# A nanobody against a Janibacter Rieske domain

An arginine on a helix, flanked by strands rich in hydrophobic side chains, marks this site on a Rieske domain-containing protein from Janibacter. The binder is a 126-residue nanobody. All structures and outcomes here are computed, and none has been measured.

Target sequence: MSWTTVCDVETIGLDEAVLALVDGEQVAVVRTAGGEVFAVDQRDPYSGAHVMARGIVGTRGDRPCLVSPMYKQVFDLRTGACLDTVGGEERVLPTWPVRVEAGRVLVGSGRNTGATPTSSPEPSPVGA

Starting nanobody: QVQLQESGGGLVAAGGSLRLSCAASGNISSIDSMGWYRQAPGKERELVASIYSDGSTFYADSVKGRFTISRDNAKNTVYLAMASLKPEDTAVYYCAAFAEISGGSSGGFGIYKNYWGQGTQVTVSS

This is the structural model for those sequences.
């Protein structure tokens, strides 16, 4: 697992999302009102549009969520599961490992699509 | 930082038209795209329309064919022309600019976020 430094944690406001590049992929990084940090694909799995950092951060019960601006699907930020499945087909918003170290947000290379557990015994190169 | 000032809201009869304006100032070169969101009472804010740097546009299904987003690059201003207005278009309309926070991050890639205006009220009476 390799880690990409994205920004200082305070660069991301509370209930705010930012767009970053991780391993050549666009990633939306979210900081909730409670101070938790999550990382998900920028690409909306329903529309295909790269818009998730333009979405609205919120909650459904105790679940931190991100609402896509395109079709208003609500995604659980911990799992990527869609909470408001309209039309029956469930699509997952892939998640990325994230942590905060010494006030910096780091995103890991182990993108999770929800189908297969990700493991990587070797670090990935730092992106160019 | 980017600052946004909306104007053009007001009260209009159903079937009528309005044109919203959003003037951007500050770090204009950081702006990747601009758009309009709206929030009706008791509802979450939703994207209405976007215009990107290449001139391409996006519209929510609820407004396609009735609303037109456009840009005047010389004035750093984005417009939303709203026609055939319906009572369900009643909302506070917010301009947003999706813009780079800094000239670059320590990882060599810029970080982008929405900057928001204060909002302008549109009320469509039946």
């Amino acid at each position: 697992m390799s880690w990409t430094t994205v920004c200082d944690v305070e660069t991301i406001g509370l209930d705010e999302a930012v767009l970053a590049l991780v391993d050549g992929e666009q990633v939306a990084v979210v900081r909730t009102a409670g101070g938790e940090v999550f990382a998900v694909d920028q690409r909306d799995p329903y529309s295909g549009a790269h818009v998730m950092a333009r979405g609205i951060v919120g909650t459904r019960g105790d679940r931190p969520c991100l609402v896509s601006p395109m079709y208003k699907q609500v995604f659980d930020l911990r799992t990527g599961a869609c909470l408001d499945t309209v039309g029956g087909e469930e699509r997952v918003l892939p998640t990325w490992p994230v942590r905060v170290e010494a006030g910096r947000v780091l995103v890991g290379s182990g993108r999770n699509t929800g189908a297969t557990p990700t493991s990587s015994p070797e670090p990935s190169p730092v992106g160019a | 930082q980017v600052q946004l000032q909306e104007s053009g809201g007001g009260l209009v009869a159903a079937g009528g038209s309005l044109r919203l304006s959003c003037a951007a100032s500050g770090n204009i070169s950081s702006i990747d795209s601009m758009g309009w969101y709206r929030q009706a009472p008791g509802k979450e804010r939703e994207l209405v329309a976007s215009i990107y740097s290449d001139g391409s546009t996006f519209y929510a299904d609820s407004v396609k064919g009735r609303f037109t987003i456009s840009r005047d690059n010389a004035k750093n201003t984005v417009y939303l022309a709203m026609a055939s207005l319906k009572p369900e278009d009643t909302a506070v309309y917010y301009c947003a600019a999706f813009a780079e926070i800094s000239g670059g991050s320590s990882g060599g890639f810029g970080i982008y976020k929405n900057y928001w205006g204060q909002g302008t009220q549109v009320t469509v009476s039946s």

Numbering runs sequentially along each chain, with no antibody scheme. The arginine is the target's R54, and the binder's Y37, S50, Y52 and F98 gather around it. The binder's CDR3 lies along the target strand from E16 to L21, while its framework reaches the target's I56, R60, P69 and K72. Each variant makes one substitution in the baseline, the best design so far, and is compared with it.

## CDR3 and CDR2 around the site

N114->D, in CDR3, ranks far lower than the baseline. The asparagine only grazes the target's R54, yet with aspartate no reliable pose emerges. An acid near an arginine looks attractive, but the target's E16 is also nearby, so repulsion is one possible cause.

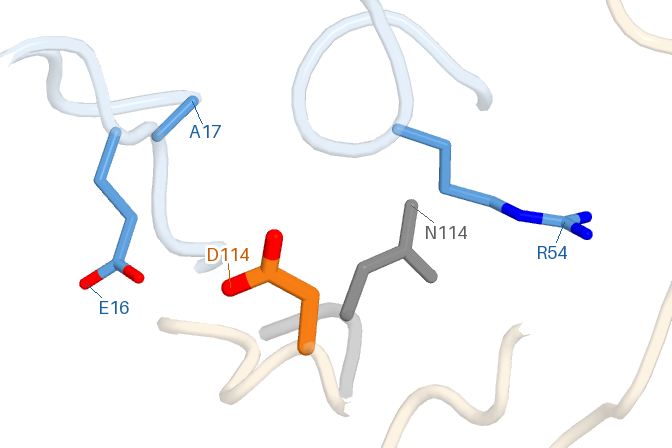
N114->D laid onto the earlier design's pose near target E16, A17 and R54, with the old side chain gray, the new one orange and target residues blue. Throughout, dashed lines are the polar contacts of just the one model drawn; the text counts only contacts that most of the models share.

With E100->Q, also in CDR3, predicted binding is essentially unchanged. Neither side chain makes a lasting contact with the target, which probably explains why removing the charge matters so little. The baseline keeps glutamate.

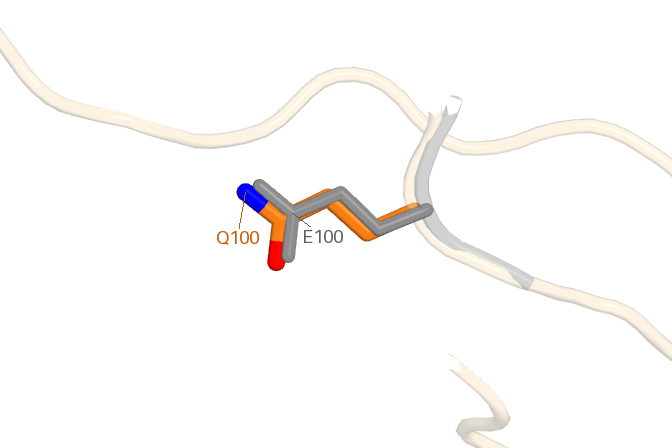
E100->Q, with no target residue close enough to be drawn.

F58->M, in CDR2, ranks about level with the baseline. Both the ring and the flexible methionine rest against M70 in a target loop, suggesting that this contact needs hydrophobic surface but not aromaticity. Phenylalanine stays.

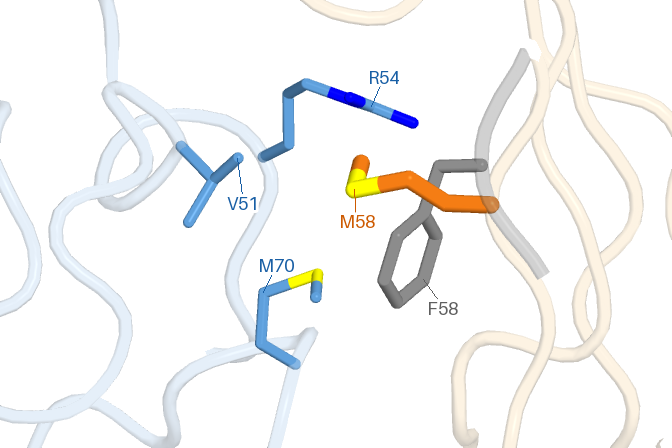
F58->M beside target V51, R54 and M70.

G107->N, in CDR3, makes the modelled interaction stronger and becomes the baseline. Glycine just brushes the target's T5, whereas asparagine lightly touches T4, T5 and L21. A small polar side chain plausibly suits this threonine-bearing strand, though such faint contacts explain the gain only in part.

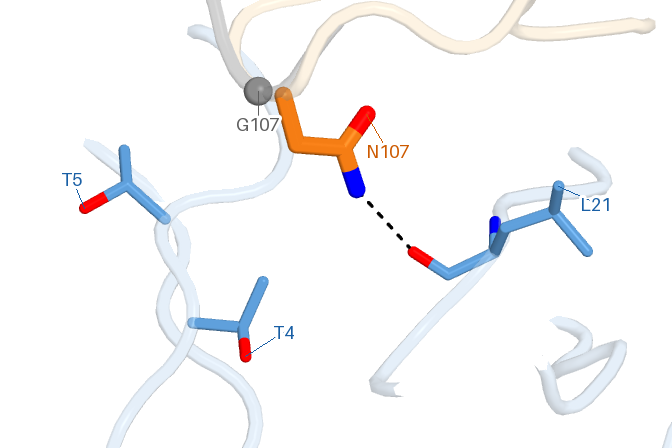
G107->N beside target T4, T5 and L21.

Predicted binding is greatly reduced by K113->H in CDR3. Lysine lies against the target's E16 and forms a salt bridge with it; histidine, shorter and mostly neutral, meets the target's V18 instead. The pose shifts. The binder's D32 picks up the target's L19 and Q26, but binder Y37 loses its hydrogen bond to the R54 backbone and binder E44 its salt bridge to target R60. The lysine's charge and reach seem to help hold the whole arrangement.

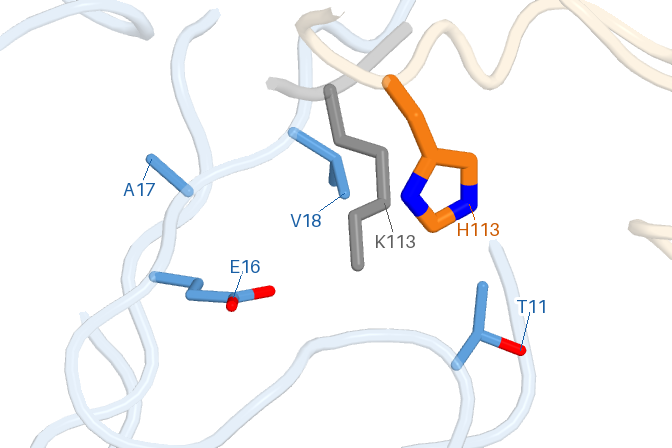
K113->H among target T11, E16, A17 and V18.

## Between the target's L19 and its helix

F98->Y, in CDR3, ranks far lower. Phenylalanine nestles against the target's L19, A53 and R54, and tyrosine leaves the complex without a dependable pose. The added hydroxyl may find neither room nor a partner there.

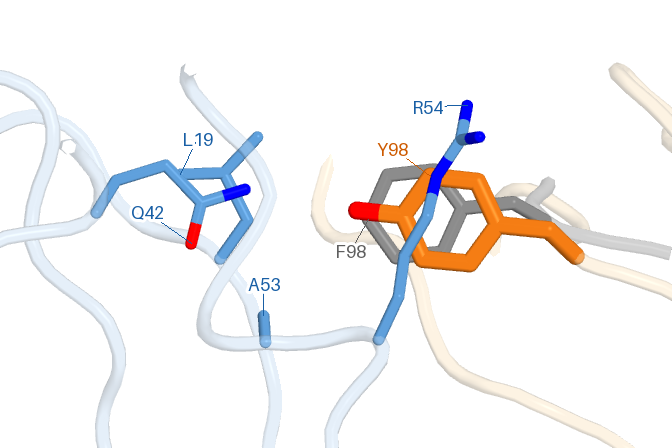
F98->Y among target L19, Q42, A53 and R54.

The modelled interaction gets much weaker with F98->L. Leucine still meets the target's L19 and R54 but no longer A53. The nanobody shifts, giving up framework contacts with the target's I56 and R60. Hydrophobicity alone appears insufficient, perhaps because a branched side chain cannot fill the space as a flat ring does.

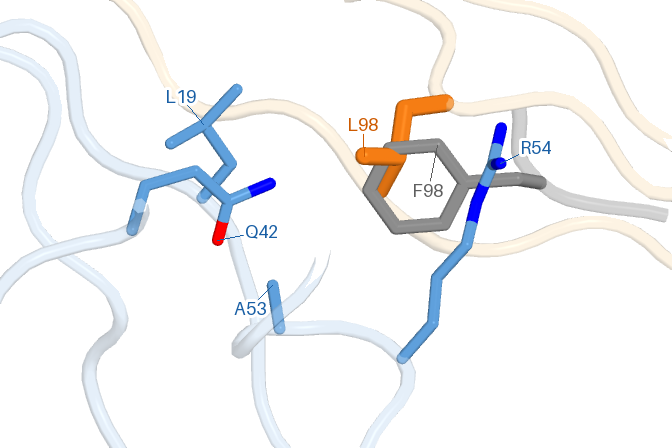
F98->L among target L19, Q42, A53 and R54.

F98->H sharply reduces predicted binding. The nanobody adopts another pose, in which histidine lies against the target's I56, away from phenylalanine's partners. A smaller, polar ring is probably a poor match for the nonpolar L19 and A53. The baseline retains F98.

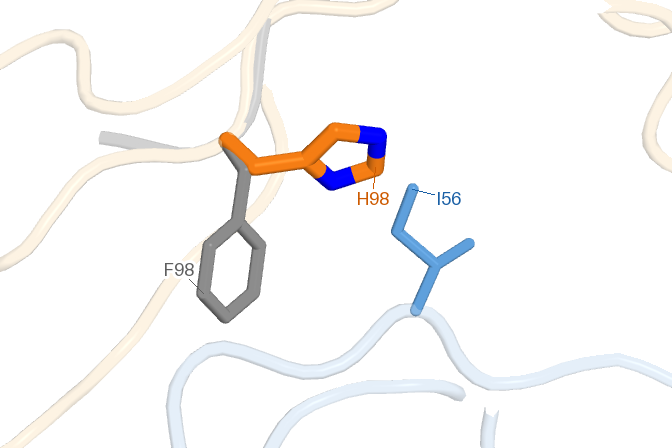
F98->H with the old binder laid onto the new pose, near target I56.

## CDR3 along the target's strands

Y112->T ranks far below the baseline. Both residues pack against the target's L19 and share a backbone-to-backbone hydrogen bond with it. Elsewhere, the hydrogen bond from binder S50 to target R54 gives way to one from binder S33, and binder R45 leaves target I56. These changes do not clearly explain so large a drop; the broad ring may cover L19 better or support the CDR3 loop.

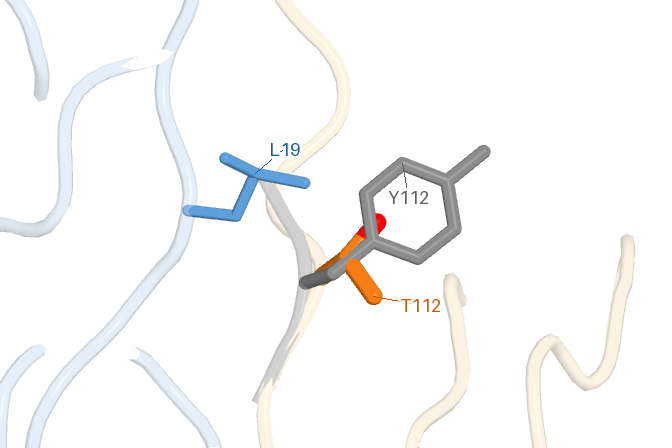
Y112->T beside target L19.

S106->L improves predicted binding and is carried forward. Serine hydrogen-bonds to the backbone of the target's T5, and its own backbone pairs with that of V6. Leucine gives up the first bond, keeps the second, and spreads across the target's T5, V6, C7, D8 and R104. The binder's I111 also gains target C7 while leaving A20. Covering more of this strand seems to be worth more than the lost polar contact.

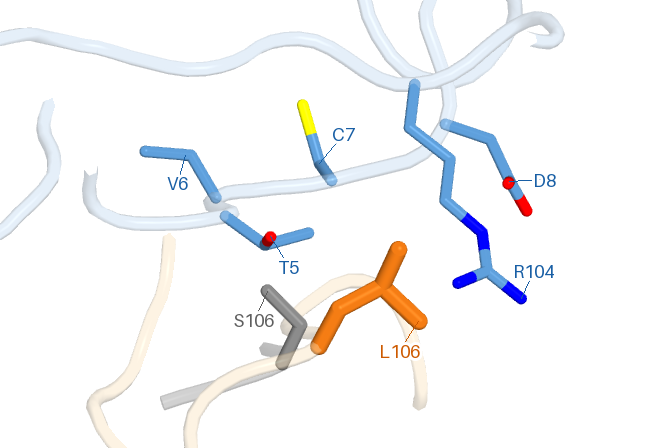
S106->L against target T5, V6, C7, D8 and R104.

With Y112->D, the modelled interaction becomes much weaker. Tyrosine's packing and backbone bond at the target's L19 give way to a complex with no trustworthy pose. Like threonine, aspartate lacks the large ring, and it also brings a negative charge toward a leucine and the target's acidic E10 and E16, which may compound the loss.

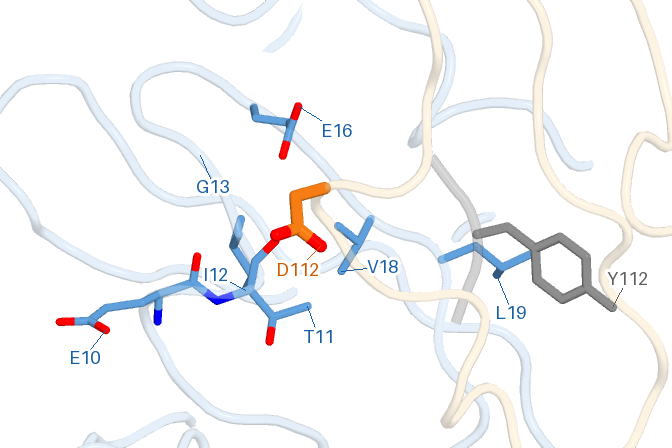
Y112->D laid onto the earlier design's pose, near target E10, T11, E16, V18 and L19.

I111->Y also ranks far lower. Isoleucine fits among the target's V6, C7 and V18, while tyrosine yields no convincing placement of the nanobody. This hydrophobic spot between strands is probably too tight for a long ring with a polar tip.

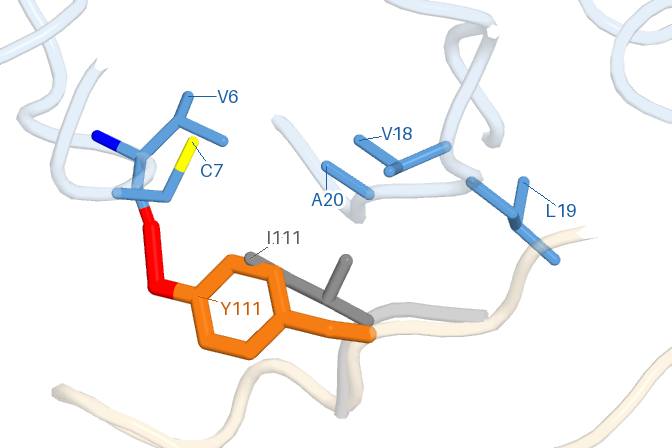
I111->Y among target V6, C7, V18, L19 and A20.

## The binder residues around the target's R54

S50->W, in CDR2, ranks higher and joins the baseline. Serine hydrogen-bonds to the target's R54, whereas tryptophan packs against it. A broad, electron-rich indole is a natural partner for arginine's flat, positively charged end, and that likely outweighs the lost bond.

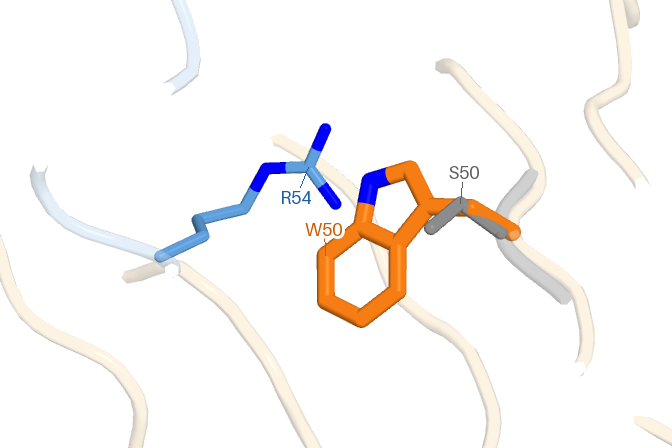
S50->W beside target R54.

Predicted binding is reduced by W50->Y. Tyrosine also lies against the target's R54, but the neighbours rearrange: the binder's Y52 loses its hydrogen bond to the arginine, while binder D32 gains a salt bridge and S33 a hydrogen bond to it. The new polar contacts apparently do not make up for the smaller ring and the lost bond, so tryptophan stays.

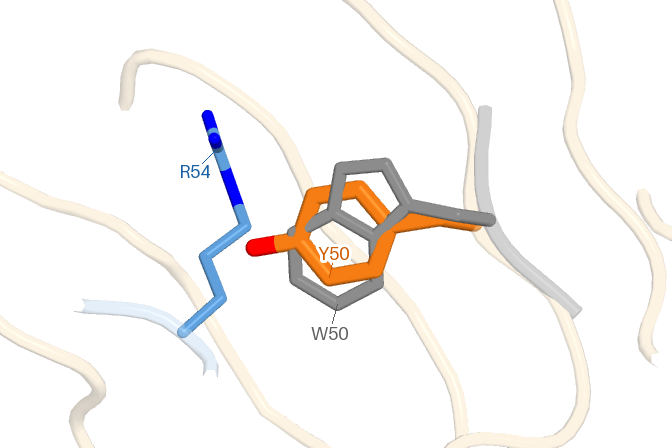
W50->Y beside target R54.

F98->W, back in CDR3, makes the modelled interaction much weaker. Tryptophan touches the same target residues as phenylalanine, L19, A53 and R54, and the only loss is packing between binder E46 and target K72. The contacts leave the size of the drop unexplained. Together with tyrosine, leucine and histidine, the result suggests a space closely matched to phenylalanine's shape and nonpolar character.

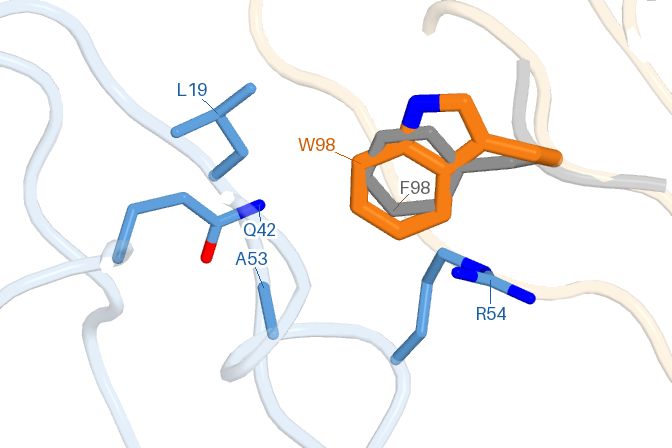
F98->W among target L19, Q42, A53 and R54.

Y52->F, in CDR2, ranks far lower. Tyrosine hydrogen-bonds to the target's R54. Without the hydroxyl, the nanobody settles into a different pose, with phenylalanine against the target's I56, V67, P69 and K72. That bond therefore seems important for orienting the binder, and the baseline keeps Y52.

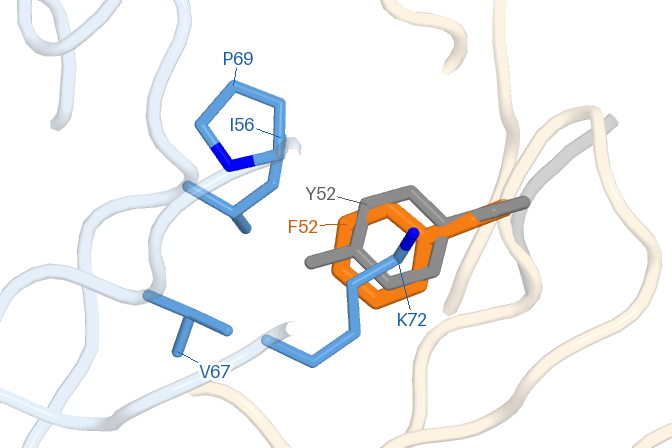
Y52->F with the old binder laid onto the new pose, near target I56, V67, P69 and K72.

## The complex and the target's preferences

The best design carries G107->N, S106->L and S50->W. It ranks far higher than the starting nanobody, and its interface is predicted with confidence. In this model, the binder's N107 hydrogen-bonds to the backbone of target T5, and its N114 packs against target R54.

Final nanobody: QVQLQESGGGLVAAGGSLRLSCAASGNISSIDSMGWYRQAPGKERELVAWIYSDGSTFYADSVKGRFTISRDNAKNTVYLAMASLKPEDTAVYYCAAFAEISGGSLNGFGIYKNYWGQGTQVTVSS

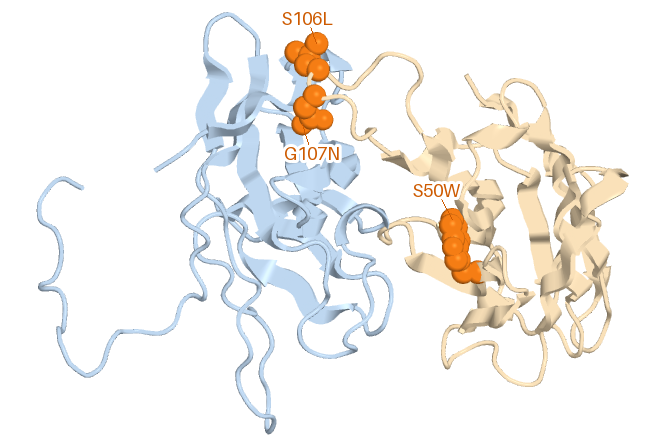
The whole final complex, with the target pale blue, the binder pale orange and the side chains that differ from the start as orange spheres.

Around the target's R54, the predictions favor a binder with tryptophan at 50, a hydrogen-bonding tyrosine at 52 and phenylalanine at 98, wedged against target L19 and A53. Along the strands, they favor leucine at binder position 106, asparagine at 107, a compact hydrophobic isoleucine at 111, tyrosine at 112 over target L19, and lysine at 113 for target E16. Binder positions 58 and 100 accept the conservative changes tried. The framework salt bridges to target R60 and K72 are present in the final model, though neither is tested directly.

The predictions argue against aspartate at binder positions 112 or 114, a small side chain at 112, a bulky ring at 111, and removing the charge at 113 or the hydroxyl at 52. At position 98, they disfavor even phenylalanine's close relatives.